Mutations in a nanobody designed against human adenylate kinase isoenzyme 1

The starting design is a nanobody that meets human adenylate kinase isoenzyme 1 with all three CDR loops and part of its framework. All structures and outcomes here are computed predictions, plausible but untested by experiment.

Target sequence: MEEKLKKTKIIFVVGGPGSGKGTQCEKIVQKYGYTHLSTGDLLRSEVSSGSARGKKLSEIMEKGQLVPLETVLDMLRDAMVAKVNTSKGFLIDGYPREVQQGEEFERRIGQPTLLLYVDAGPETMTQRLLKRGETSGRVDDNEETIKKRLETYYKATEPVIAFYEKRGIVRKVNAEGSVDSVFSQVCTHLDALK

Starting nanobody: ELQLVESGGGLVQAGGSLTVSCAASGFPIFLYAMGWSRQAPGKERELVAGIDLLGKADYADTVKGRFTISRDNAKNTLYLQMNSLKPEDTAMYYCARYDGFSWTDSDSDPYWGQGTQVTVSG

The predicted pose of the binder on its target:
């Protein structure tokens, strides 16, 4: 199983708030048969399941301890192993968030095939988030708060992108346009993989 | 059923300390990225502190070293300890839940509380 993981396509998917990353992941799953793994969803599902690991996680958090990175990686690896015989590839969402996390993923799981960088730029993403807030009916982020979130996102993301750019595996997708035009770019990059 | 209720605001002298709280119901806070934002009179809301899914905290430069975000999972409550308060910290303070790994990579809008007023007099 772990030998097969090393031969399987592993895509890191990076995109900030308002990038449309989630929609693109859904379309990739539908067209290519990839498995989408969100680290947040995996953590929540594990705790809710009442598994031995979920119970251990609950105990760690009840004691006020931090969730260990190795536990997140074990959840990712187990989810990938569970699907490796049927999946055409994996989309890893919400990981890595820093270079060290990427390096540890490579040591414990496998090398990423590609980093797909879904980016609409700060202005477009700001406007998309403002429009989303208008329809929610709740106290929403204002323009300045959204810009600050995006500024924080870009500062955190830049080292990760730079690290994988040196390896030649970053593929930037210009997410300014329609969902379908953006997906066309995504398809170009994924179709180029063997 | 999902609710975020802030409390603990009030009037405090410059240089003083205050802790604000955010009681959550309808979901366990330790399974979500959480944050505090503030809105000063006549200004836009700004993020001041966040805590991600792994429990790692980060802070706006304007509050680093003075504010501490924390959570008590048994009480399902998020806290912001504010020390060395300045008049510029006067604001309505809002608790938020984010669906992403952190406040920076959530593709959806945060879920906001109602806010609690903090007033720092000189």
């Amino acid at each position: 199983m772990e030998e097969k993981l090393k031969k399987t396509k592993i895509i890191f998917v990076v995109g900030g708030p308002g990038s449309g990353k989630g929609t693109q992941c859904e379309k990739i799953v539908q067209k290519y048969g990839y498995t989408h793994l969100s680290t947040g969803d995996l953590l929540r599902s594990e705790v809710s399941s009442g598994s031995a690991r979920g119970k251990k996680l609950s105990e760690i958090m009840e004691k006020g301890q931090l969730v260990p990175l190795e536990t997140v990686l074990d959840m990712l690896r187990d989810a990938m192993v569970a699907k490796v015989n049927t999946s055409k590839g994996f989309l890893i969402d919400g990981y890595p968030r820093e270079v060290q996390q990427g390096e540890e993923f490579e040591r414990r799981i496998g090398q990423p095939t590609l980093l797909l960088y879904v980016d609409a730029g700060p202005e477009t993403m700001t406007q998309r988030l403002l429009k989303r807030g208008e329809t929610s009916g709740r106290v929403d982020d204002n323009e300045e708060t959204i810009k600050k979130r995006l500024e924080t996102y870009y500062k955190a993301t830049e080292p990760v992108i730079a690290f994988y750019e040196k390896r030649g595996i970053v593929r930037k997708v210009n997410a300014e346009g329609s969902v379908d035009s953006v997906f066309s770019q995504v398809c170009t990059h994924l179709d180029a993989l063997k | 059923e999902l609710q975020l209720v802030e409390s603990g605001g009030g009037l405090v002298q410059a240089g003083g300390s205050l802790t604000v709280s955010c009681a959550a119901s309808g979901f366990p806070i330790f399974l979500y990225a959480m944050g505090w934002s503030r809105q000063a009179p006549g200004k836009e809301r700004e993020l001041v502190a966040g805590i991600d899914l792994l429990g790692k905290a980060d802070y706006a430069d304007t509050v680093k070293g003075r504010f501490t975000i924390s959570r008590d999972n048994a009480k399902n409550t998020l806290y912001l300890q504010m020390n060395s308060l300045k008049p510029e910290d006067t604001a309505m303070y809002y608790c938020a839940r984010y669906d992403g790994f952190s406040w920076t990579d959530s593709d959806s809008d945060p879920y906001w509380g109602q806010g609690t007023q903090v007033t720092v007099s000189g």

Numbering is sequential along each chain. CDR1 rests on target Arg44, Val47 and Met61, and CDR2 on target Leu43 and Val67. CDR3 reaches an arginine-rich region that includes target Arg97, Arg132 and Arg149, while the framework touches the target between Arg138 and Thr145. Each mutation is made in the nanobody and judged against the incumbent, the best design so far.

(1) Trp103Tyr changes a CDR3 residue whose backbone hydrogen-bonds to target Arg149. The mutant probably scores below the starting design, which is kept. The tyrosine cannot be placed reliably, so its contacts offer no explanation.

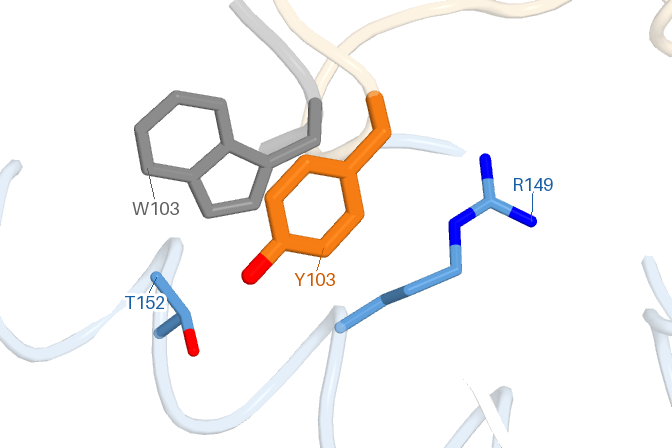
Trp103Tyr near target Arg149 and Thr152, with the old side chain gray, the new one orange and target residues blue. The close-ups each come from a single predicted structure, whose polar contacts are dashed; the description keeps to bonds found in a majority of the models.

(2) Thr104Tyr replaces a CDR3 threonine lying against Thr152 and Tyr153 in a target helix. The modelled interface improves greatly, and the mutant becomes the incumbent. Tyr104 keeps those contacts, reaches target Arg149 and hydrogen-bonds to target Arg97. Its ring likely covers more of the helix while carrying a hydroxyl farther than threonine can.

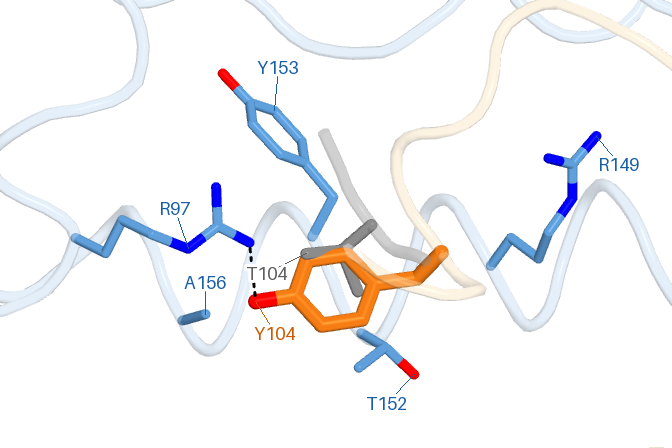
Thr104Tyr with target Arg97, Arg149, Thr152, Tyr153 and Ala156.

(3) Leu54Lys alters a CDR2 leucine that touches target Val67 and Val72 and shares a backbone hydrogen bond with Val67. This mutant scores far below the incumbent. The lysine forms a salt bridge with target Glu98 but leaves both valines, and the charge pair apparently cannot repay the hydrophobic packing and polar bonds lost here and elsewhere.

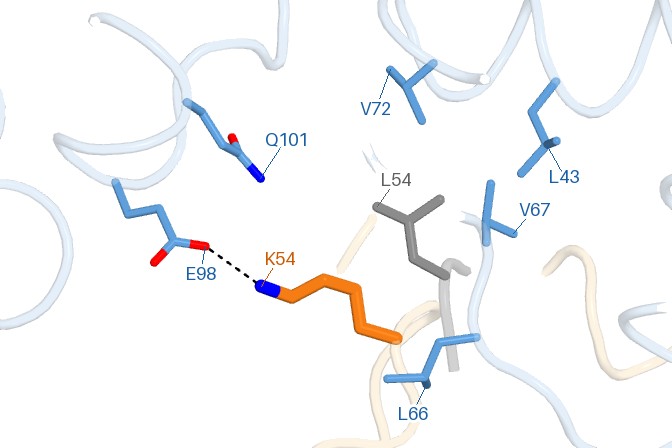
Leu54Lys with target Val67, Val72 and Glu98.

(4) Leu54Asp and Gly55Glu together replace that leucine and its neighbour, which grazes target Leu66. The mutant scores about level with the incumbent and is not adopted. Asp54 and Glu55 only brush target Leu66 and Gly64, respectively. Gains elsewhere, including a hydrogen bond from binder Ser37 to target Asp140, may offset the lost valine contacts.

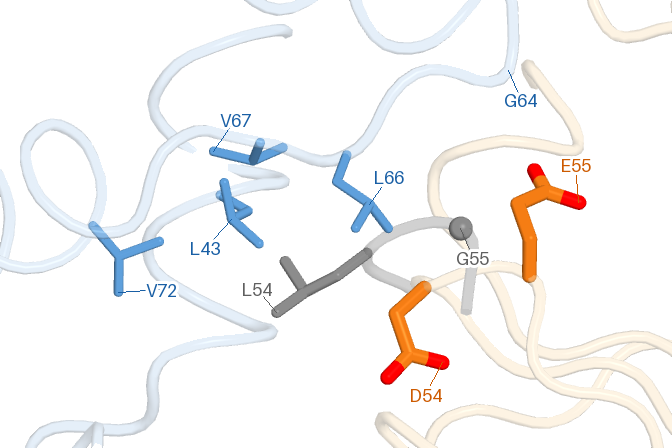
Leu54Asp and Gly55Glu with target Gly64, Leu66, Val67 and Val72.

(5) Trp103Tyr is now made alongside Tyr104, where the tryptophan lies against target Lys148, Arg149 and Thr152. The modelled interface holds steady, and tryptophan stays. Tyr103 touches and hydrogen-bonds to both Arg149 and Thr152, suggesting that a smaller aromatic ring suffices in this setting.

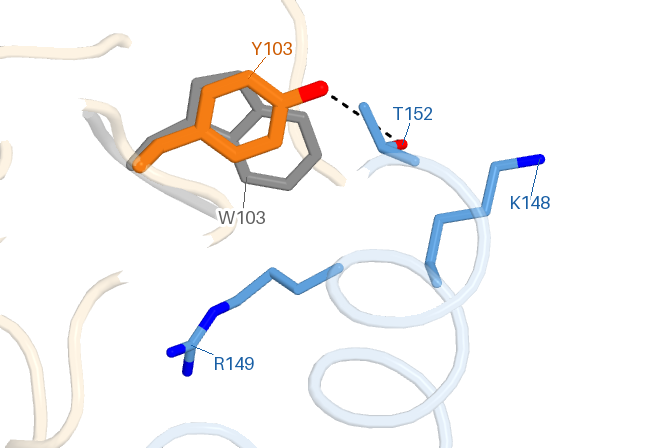
Trp103Tyr with target Lys148, Arg149 and Thr152.

(6) Trp103Gly removes the side chain covering target Lys148, Arg149 and Thr152. The modelled interface deteriorates sharply. The glycine has no dependable placement. Loss of the aromatic surface, perhaps with added loop flexibility, is the likely cause.

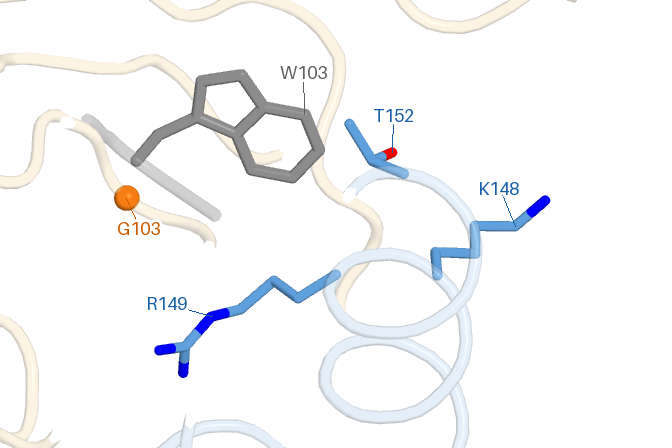
Trp103Gly with target Lys148, Arg149 and Thr152.

(7) Asp107Phe replaces a CDR3 aspartate that touches target Pro17, hydrogen-bonds to the backbone of target Gly18 and forms a salt bridge with target Arg132. The result scores below the incumbent. Phe107 makes only a backbone hydrogen bond to Arg132. The site appears to suit a carboxylate, whose charge and hydrogen bonding a phenyl ring cannot supply.

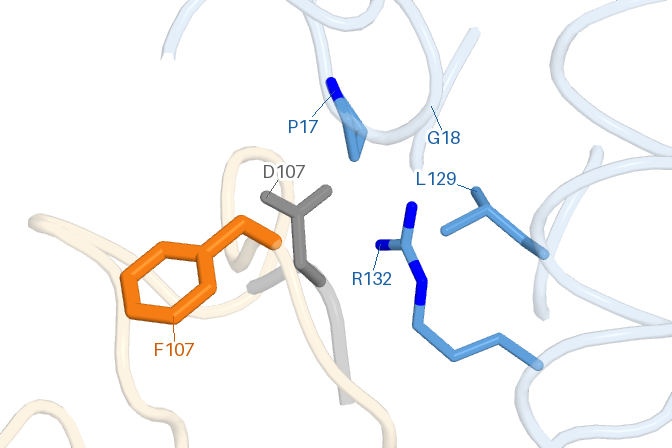
Asp107Phe with target Pro17, Gly18, Leu129 and Arg132.

(8) Asp109Pro changes a CDR3 aspartate that hydrogen-bonds to target Ser136 and Arg138 but sits close to the like charges of target Asp140 and Asp141. The mutant scores above the incumbent and replaces it. Proline settles against target Arg132, Ser136, Arg138 and Asp140, retaining the backbone bond to Arg138. Relief of charge repulsion plausibly explains the gain.

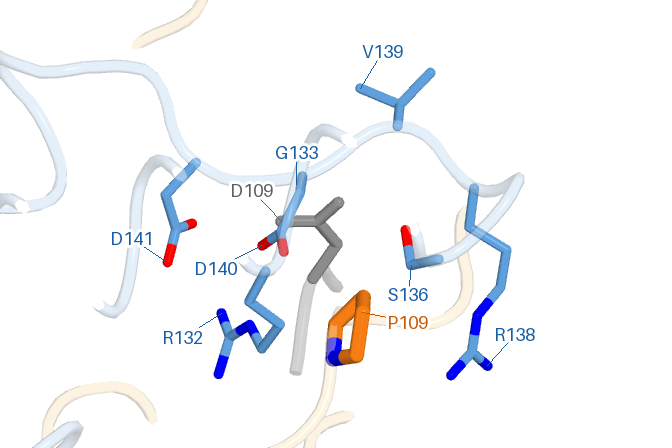
Asp109Pro with target Arg132, Ser136, Arg138, Asp140 and Asp141.

(9) Asp58Glu lengthens a CDR2 residue that has no consistent contact with the target. The modelled interface is essentially unchanged, and the mutation is set aside. Glu58 just skims target Thr152, presumably too lightly to matter.

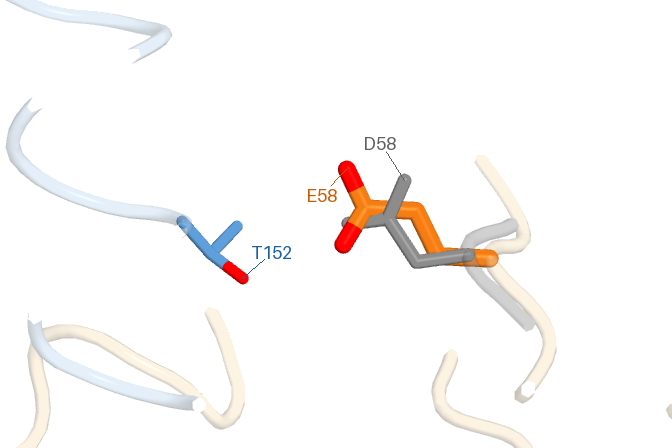
Asp58Glu with target Thr152.

(10) Pro109Ala removes the ring resting on target Arg132, Ser136, Arg138 and Asp140. Mutant and incumbent score about alike, so proline remains. Alanine still touches Arg138 and Asp140 and keeps the backbone bond. This suggests that losing the aspartate matters more than gaining proline's rigidity.

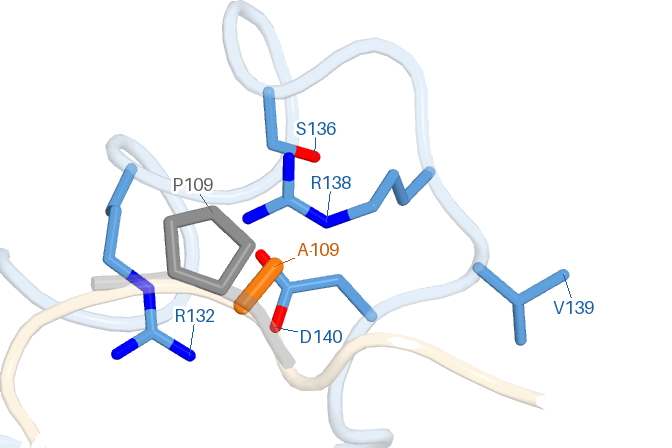
Pro109Ala with target Arg132, Ser136, Arg138 and Asp140.

(11) Leu54Asp, this time alone, replaces the leucine held against target Val67 by packing and a backbone bond. The modelled interface deteriorates. Asp54 keeps both interactions and adds a salt bridge to target Arg97, but binder Tyr104 loses its hydrogen bond to that arginine. The new charge may disturb the way CDR3 engages Arg97.

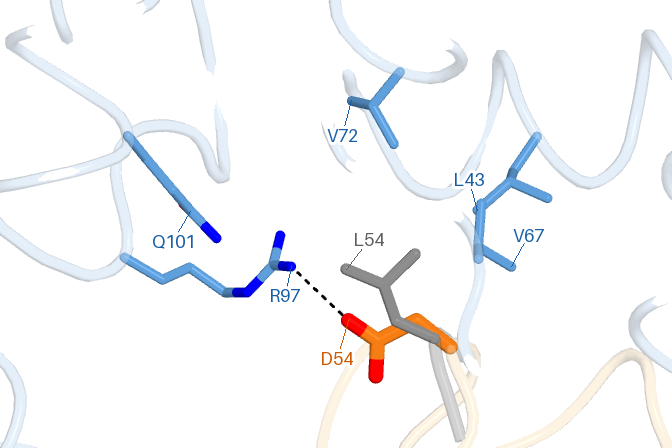
Leu54Asp with target Leu43, Val67, Val72 and Arg97.

(12) Leu54Phe puts an aromatic ring in place of the same leucine beside target Val67. It scores on a par with the incumbent and is not carried forward. Phe54 preserves the Val67 interactions and also reaches target Leu43 and Val72. This hydrophobic patch seems to accept extra bulk without rewarding it.

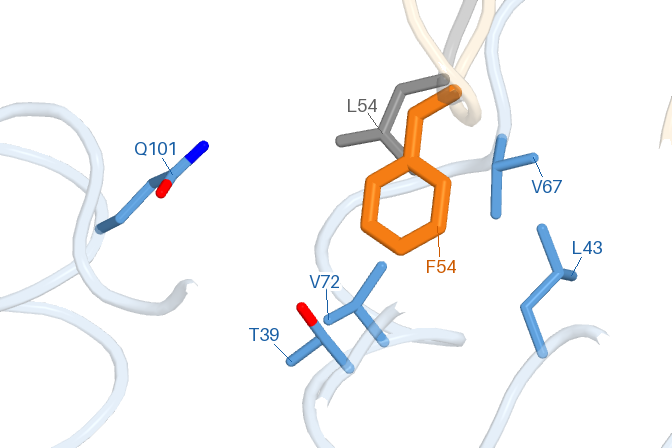
Leu54Phe with target Leu43, Val67 and Val72.

(13) Phe30His and Leu54Phe change the CDR1 phenylalanine on target Ser58, Met61 and Glu62 along with the leucine on target Val67. The modelled interface neither improves nor deteriorates appreciably, and the incumbent stands. His30 retains only Met61, while Phe54 sits as before. Since Leu54Phe alone is neutral, histidine also appears tolerated.

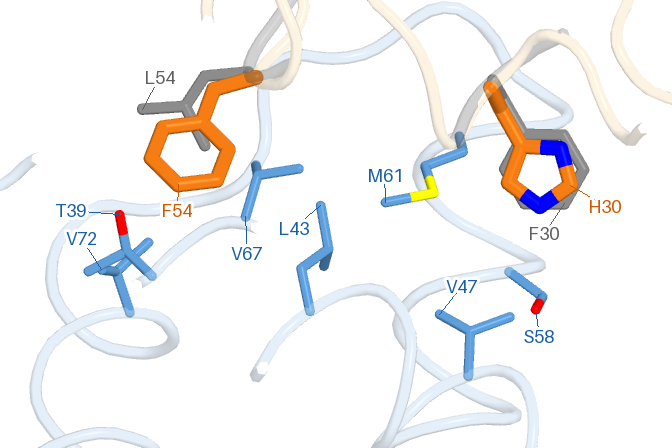
Phe30His and Leu54Phe with target Leu43, Ser58, Met61, Val67 and Val72.

(14) Leu54Asp and Asp105Glu replace the leucine on target Val67 and a CDR3 aspartate salt-bridged to target Arg97. The pair scores above the incumbent, and both mutations are carried forward. Glu105 keeps the salt bridge, Asp54 only grazes target Leu66 and Arg97, and binder Leu47 takes over from binder Arg45 in bonding to target Thr145. Because Leu54Asp alone scores below the same incumbent, the gain points to Asp105Glu, at least alongside Asp54. The longer side chain may hold Arg97 while letting the nanobody settle differently.

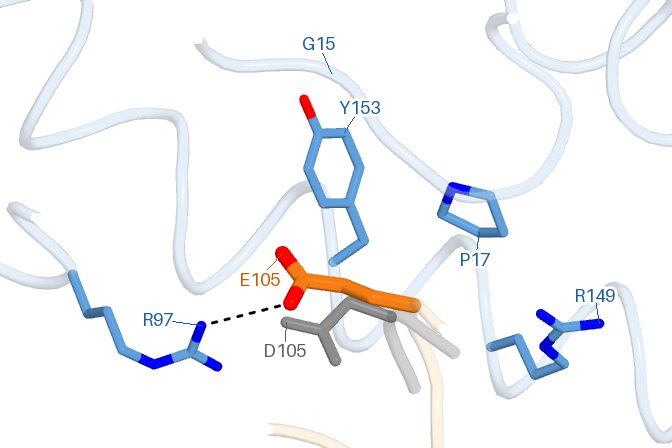
Asp105Glu with target Gly15, Pro17, Arg97, Arg149 and Tyr153.

(15) Asp58Glu is made in the new incumbent, where the aspartate forms a salt bridge with target Lys148 and a hydrogen bond with target Thr152. The mutant probably scores below the incumbent and is dropped. Glu58 keeps the salt bridge but not the hydrogen bond, and binder Glu105 loses its bridge to target Arg97. Once this position is engaged, the shorter acid may fit better.

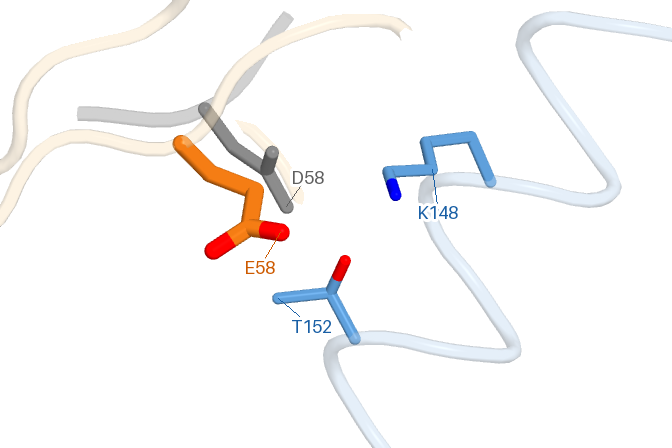
Asp58Glu with target Lys148 and Thr152.

The best design overall is mutant 14, which carries Leu54Asp, Thr104Tyr, Asp105Glu and Asp109Pro. It scores far above the starting design, and its interface is predicted with confidence.

Final nanobody: ELQLVESGGGLVQAGGSLTVSCAASGFPIFLYAMGWSRQAPGKERELVAGIDLDGKADYADTVKGRFTISRDNAKNTLYLQMNSLKPEDTAMYYCARYDGFSWYESDSPPYWGQGTQVTVSG

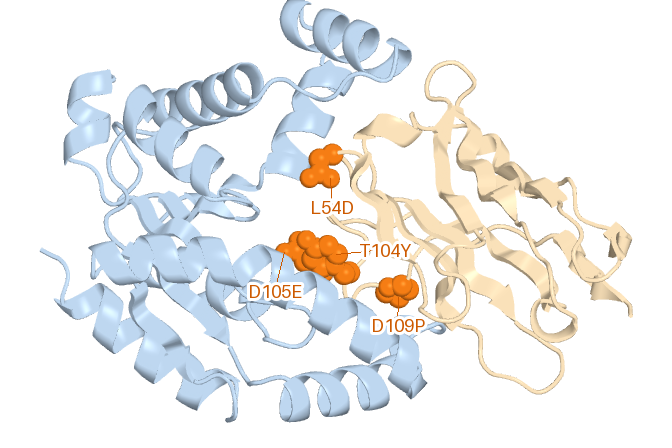
The final complex, with the target pale blue, the nanobody pale orange and the side chains that differ from the start as orange spheres.

Against this target, the predictions favor a CDR3 that combines aromatic packing with well-placed acids. Tyr104, the source of the largest gain, and an aromatic residue at 103 cover the target helix around Arg149 and Thr152. Binder Glu105 pairs with target Arg97, and binder Asp107 with target Arg132, Arg149 and the Gly18 backbone. Position 109, near target Asp140 and Asp141, does better with a small uncharged residue such as proline or alanine. Outside CDR3, aspartate is probably preferable to glutamate at 58, facing target Lys148, and position 30 accepts phenylalanine or histidine. Position 54 takes leucine or phenylalanine, with aspartate avoiding a net cost only when accompanied by Gly55Glu or Asp105Glu. The predictions disfavor lysine at 54, glycine at 103, phenylalanine at 107 and aspartate at 109.